Researcher: The binder covers a face of strands and neighbouring loops on small ribosomal subunit protein bS6, from an unclassified Candidatus Omnitrophota bacterium.

Target: MKTENYEAMFIIKPDLEAGEKKKAIDLISDAITKDGGSIKDSAEWGKHRLAYKIKRFNDGLYILTHFNMPKDKVDKIKKIYNLNENILKTLIIIDENVTPSPQKTI

Starting minibinder: GREEIIEEVRRLIEGKEDNLAGWLAAVRRFLKRMEGVPSRYLPYIRRPLKRAEQSREAADMYPAPLKTLFEKFLKELEQ

Folding the sequences together gives this model.
Amino acid sequence: MKTENYEAMFIIKPDLEAGEKKKAIDLISDAITKDGGSIKDSAEWGKHRLAYKIKRFNDGLYILTHFNMPKDKVDKIKKIYNLNENILKTLIIIDENVTPSPQKTI
Amino acid sequence: GREEIIEEVRRLIEGKEDNLAGWLAAVRRFLKRMEGVPSRYLPYIRRPLKRAEQSREAADMYPAPLKTLFEKFLKELEQ
């Protein structure tokens, strides 16, 4: 089955306690790895005002993740993320241009 | 000069208008004018800009990270 490189932007609730924040971030990576994917990198991009209110929130914590995954499993992880109450929004895009090394901290 | 760049970056960060396409075009023009200028942050703006231009859904999500990158660039300029 064909795998592909993806970039995903996640928005999670901005006011989670550290334990719940960790659980949400762990869920993001676990859903990918459980279905044969691998995480290339994941980074918090900070809290930002949303373009529109989502689940009564005006702000969200943005997380940018790059991963590889079987193409036929992406819809499954989208459903998992949509069901999680702490993940406000998910966008997954095919990442055709893999970022070259070296990595730099943003 | 430097003061003019600072004011333009402030305007981009504020992003006041509902005209997202105009804002994205302004960001693209700014990056073009800043080619070759050393910066810790400018090289990382191109990818989120490209994503925001790809679809309506990305345009709803990627501008916020762009503003964060501009905020960091502004702090770099104001040192």

What holds them together?

Modeller: These structures and binding outcomes are all predictions, with no measured affinities behind them. The binder's third and fourth helices meet the target. Binder Met61 rests against target Met9, Ile11, Lys89 and Leu91, while binder Arg47 and Arg51 form salt bridges with target Glu7 and Asp95.

Researcher: The first round changes the binder's fourth helix with Glu57Gln and Thr68Ser. What happens?

Modeller: The pair is predicted to be neutral, so the starting design stays. Gln57 touches target Leu91 as glutamate did. Ser68 trades a hydrogen bond to target His48 for contact with Trp45.

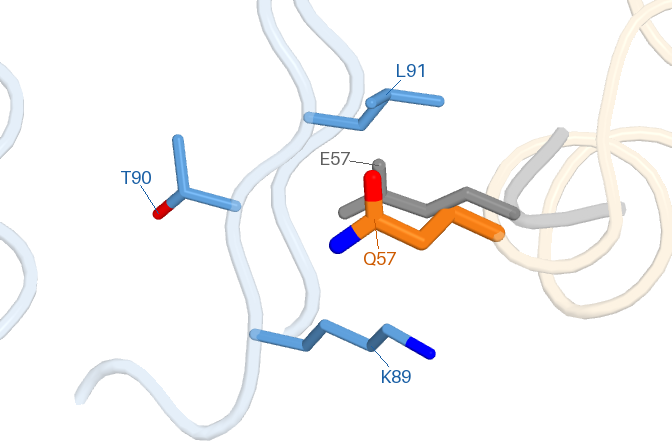
Glu57Gln near target Lys89 and Leu91, with the old side chain gray, the new one orange and target residues blue. Dashes in these pictures mark polar contacts in a single prediction; the text follows the consensus of the predictions, so the two can differ.

Researcher: What about Pro43Arg in the third helix with Pro65Thr?

Modeller: Computed binding goes up, and both changes carry forward. Position 43 has no lasting target contact either way. Thr65 keeps proline's contact with target Trp45 but loses Tyr62, while binder Asp60 gains a salt bridge to target Lys89. Removing prolines may ease helix geometry, though neither change is tested alone.

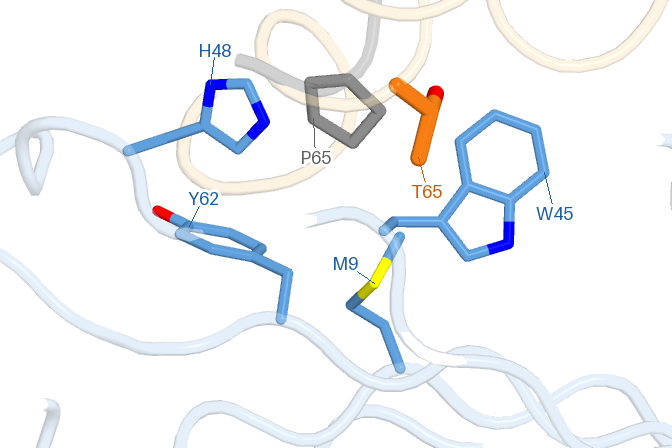
Pro65Thr among target Met9, Trp45, His48 and Tyr62.

Researcher: Next come Pro48Phe, Pro63Arg and Thr68Val.

Modeller: They are predicted to boost binding and join the best design so far. Pro48 had no stable contact by this stage, whereas Phe48 lies against target Trp45 and Leu64. Val68 gives up threonine's hydrogen bonds but stays on that tryptophan, and Arg63 grazes target Arg49. Covering this hydrophobic patch plausibly helps.

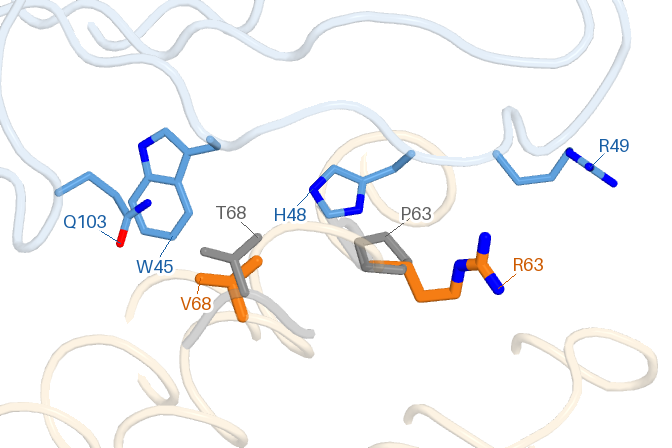
Thr68Val and Pro63Arg near target Trp45, His48 and Arg49.

Researcher: How do Ala64Val, Thr65Lys and Leu69Pro fare?

Modeller: Computed binding drops sharply. Val64 adds contact with target Met9 and Lys65 pairs with target Glu7, but the binder shifts, and its positions 48 and 69 both lose target Trp45. Proline, lacking a backbone amide hydrogen, may distort the helix.

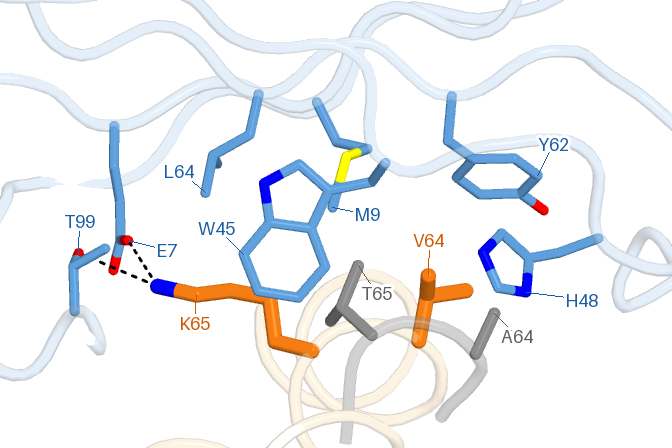
Thr65Lys and Ala64Val with target Glu7, Met9, Trp45 and His48.

Researcher: And Phe48Ala, Arg63Pro and Val68Thr?

Modeller: These are predicted to diminish binding greatly. Ala48 no longer reaches target Trp45 or Leu64, and Pro63 loses the light touch on target Arg49. Thr68 regains its hydrogen bond to target His48, which apparently cannot compensate.

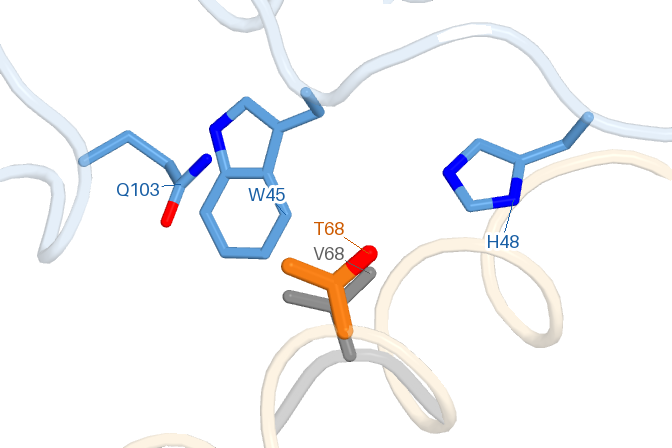
Val68Thr beside target Trp45 and His48.

Researcher: What follows from Gln54Glu, Glu57Lys and Leu69Val?

Modeller: The set is predicted to be strongly deleterious, with no reliable placement of the binder. Glu57 was paired with target Lys89, so lysine there could bring repulsion. Valine also shortens the side chain that met target Trp45, while Gln54 only skimmed target Ile93.

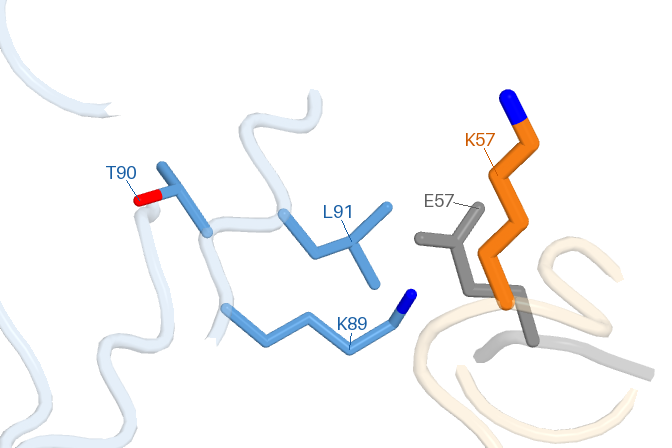
Glu57Lys, overlaid on the earlier design's pose, near target Lys89 and Leu91.

Researcher: Suppose the changes are Gln54Lys, Ala64Val and Lys72Arg.

Modeller: Computed binding goes down. Lys54 only brushes the target, and Val64 keeps alanine's contacts with target His48 and Tyr62. Arg72 loses lysine's hydrogen bond to target Gln103, and binder Tyr44 leaves target Thr99, so a looser hold on that loop may contribute.

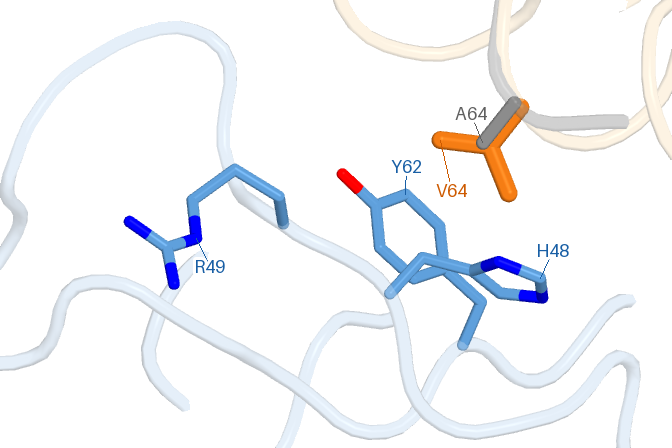
Ala64Val beside target His48, Arg49 and Tyr62.

Researcher: What do Tyr44Gly and Val68Thr do?

Modeller: They are predicted to diminish binding severely. Tyr44 lay along target Thr99, Pro100 and Pro102, hydrogen bonding to the Pro100 backbone. Glycine keeps none of this and tends to destabilize helices. Thr68 again bonds to target His48, seemingly a poor exchange.

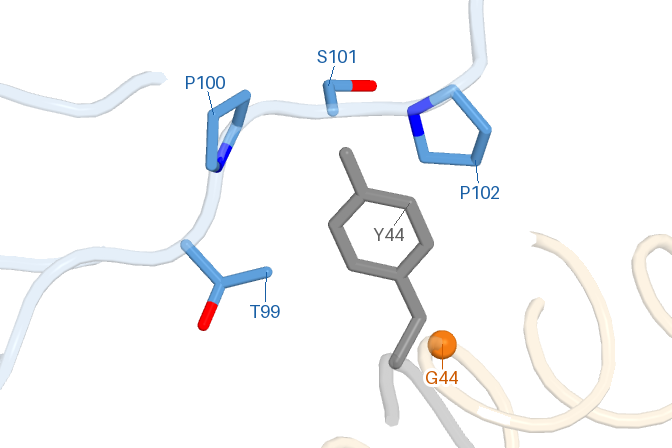
Tyr44Gly at the target loop from Thr99 to Pro102.

Researcher: Now take Phe48Arg with Ala64Tyr.

Modeller: Computed binding falls steeply. Arg48 abandons target Trp45 and Leu64 for a salt bridge with Glu7, and Tyr64 adds a hydrogen bond to the target's Arg49 backbone. These polar gains may not repay the lost aromatic packing.

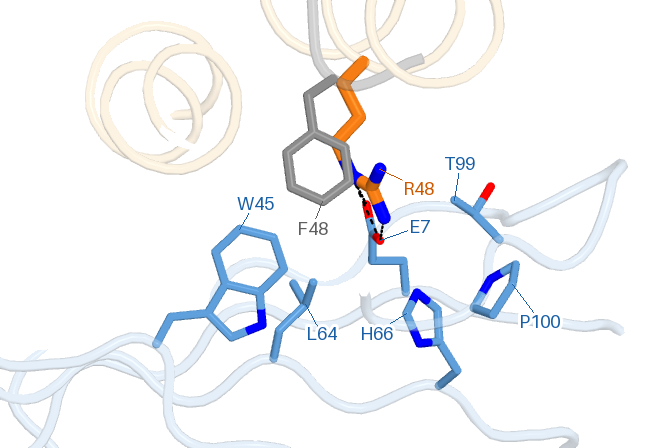
Phe48Arg among target Glu7, Trp45, Leu64 and Thr99.

Researcher: How about Ala64Pro, Thr65Leu and Leu69Pro?

Modeller: This round is predicted to be deleterious. Leu65 keeps target Trp45 and swaps Met9 for Tyr62, but Pro64 loses target Tyr62 and Pro69 loses Trp45. Binder Tyr44 also moves from the target loop to Trp45. The prolines may disturb the fourth helix.

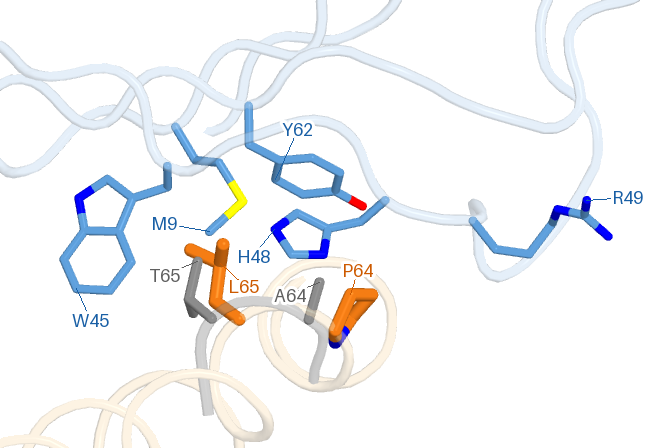
Thr65Leu and Ala64Pro near target Met9, Trp45, His48 and Tyr62.

Researcher: And Gln54Leu, Ala58Glu and Val68Phe?

Modeller: Computed binding goes far down, and the binder's position becomes uncertain. Ala58 sat just within reach of target Leu91, and Val68 against target Trp45. Added charge or bulk might fit badly, but there are no dependable new contacts to check.

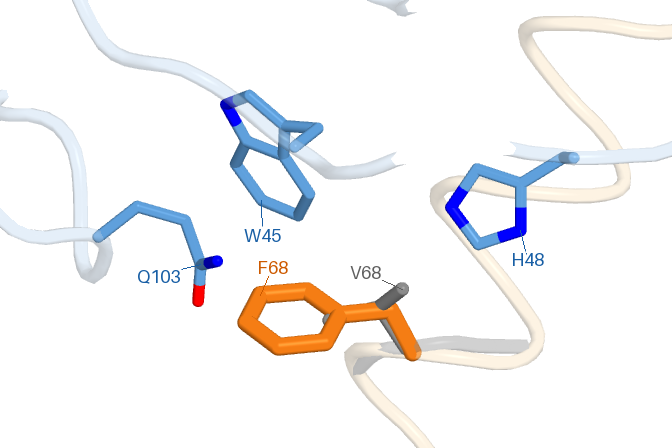
Val68Phe, overlaid on the earlier design's pose, near target Trp45 and His48.

Researcher: Where do Tyr44Leu and Glu57Trp lead?

Modeller: To a large drop in computed binding, again without a trustworthy pose. Leucine cannot make tyrosine's hydrogen bond to the target's Pro100 backbone, and tryptophan cannot form glutamate's salt bridge with target Lys89. Either loss could matter.

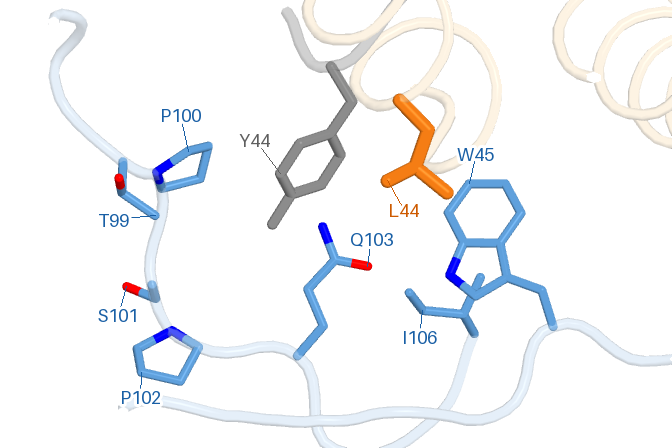
Tyr44Leu near target Thr99, Pro100 and Pro102.

Researcher: What of Arg47Gln, Arg51Lys and Leu69Phe?

Modeller: They are predicted to be highly deleterious, leaving no convincing complex. Arg47 hydrogen bonded to target Thr99 and the Asn97 backbone, which shorter glutamine may not reach. Lys51 retains the charge that paired with target Glu7 and Asp95, but Phe69 might crowd target Trp45. The cause remains unresolved.

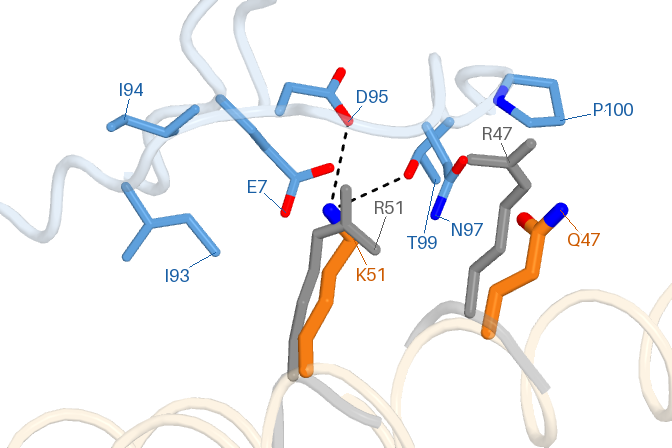
Arg51Lys and Arg47Gln near target Glu7, Asp95, Asn97 and Thr99.

Researcher: Then Arg51Gln, Met61Ile and Lys72Arg?

Modeller: Computed binding goes down heavily, and the binder shifts. Gln51 loses arginine's salt bridges and hardly meets the target. Ile61 loses target Ile11, perhaps because a branched side chain lacks methionine's flexible reach. Arg72 again misses target Gln103.

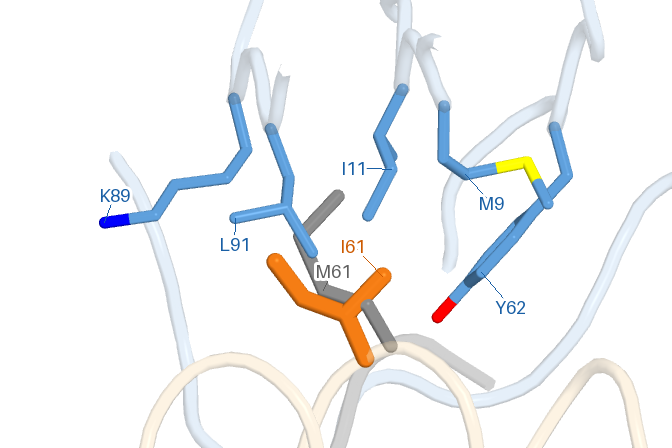
Met61Ile among target Met9, Ile11, Lys89 and Leu91.

Researcher: What happens with Ala21Pro, Arg40Glu and Arg51Asn?

Modeller: This trio is predicted to be beneficial and becomes the best design so far. Positions 21 and 40, in the second and third helices, have no persistent target contact. Asn51 replaces the salt bridges with a hydrogen bond to target Glu7, still touching Ile93. Binder Arg63 gains a hydrogen bond to the target's Arg49 backbone. These contacts alone don't explain the gain.

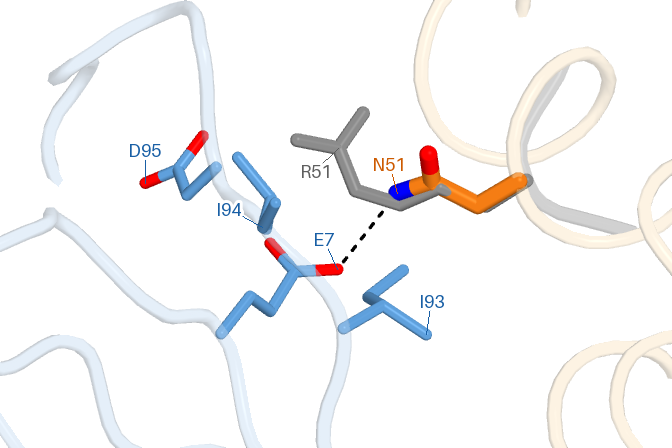
Arg51Asn beside target Glu7, Ile93 and Asp95.

Researcher: And Val9Ile with Asn51Arg?

Modeller: Computed binding goes down, although Arg51 restores the salt bridges to target Glu7 and Asp95. Position 9, in the first helix, stays clear of the interface. Asparagine may simply fit better at 51, but an effect of isoleucine on the binder's fold cannot be excluded.

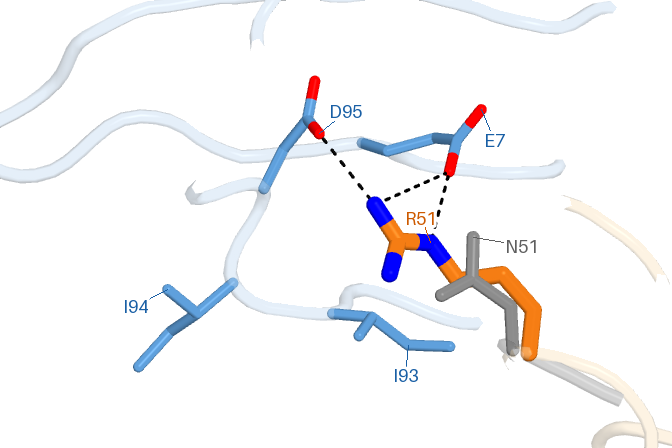
Asn51Arg beside target Glu7, Ile93 and Asp95.

Researcher: Which design comes out best overall?

Modeller: It carries Ala21Pro, Arg40Glu, Pro43Arg, Pro48Phe, Arg51Asn, Pro63Arg, Pro65Thr and Thr68Val. It is predicted to bind far better than the start, with a confidently modelled interface.

Final design: GREEIIEEVRRLIEGKEDNLPGWLAAVRRFLKRMEGVPSEYLRYIRRFLKNAEQSREAADMYRATLKVLFEKFLKELEQ

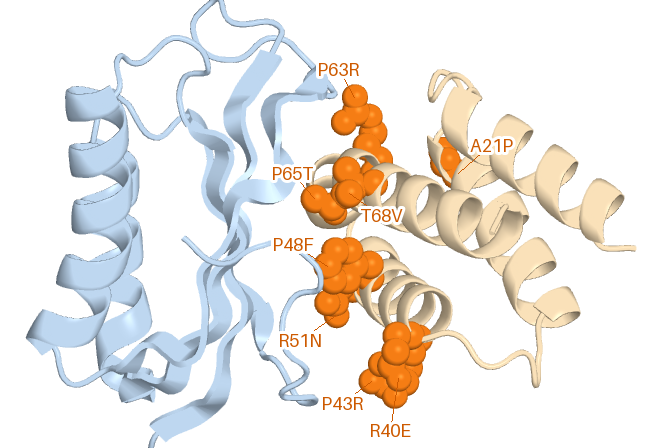
The final complex, with the target pale blue, the binder pale orange and side chains differing from the start as orange spheres.

Researcher: So what does this target want from a binder?

Modeller: The predictions favor hydrophobic cover for target Trp45, supplied by binder Phe48, Val68 and Leu69, with Thr65 alongside. They favor flexible Met61 over the target's Met9 and Leu91 patch and small Ala64 against target His48. Binder Tyr62, never varied, shares that patch and hydrogen bonds to target Glu7.

Around this core, they favor binder Tyr44, Arg47 and Lys72 hydrogen bonding to the target loop from Thr99 to Gln103, acidic Glu57 opposite target Lys89, and short, polar Asn51 at target Glu7.

The changes came in groups, so individual credit is uncertain. Still, the predictions argue against prolines at binder positions 63 to 65 and 69, losing the rings at 44 or 48, positive charge at 57, and trading hydrophobic packing for extra salt bridges.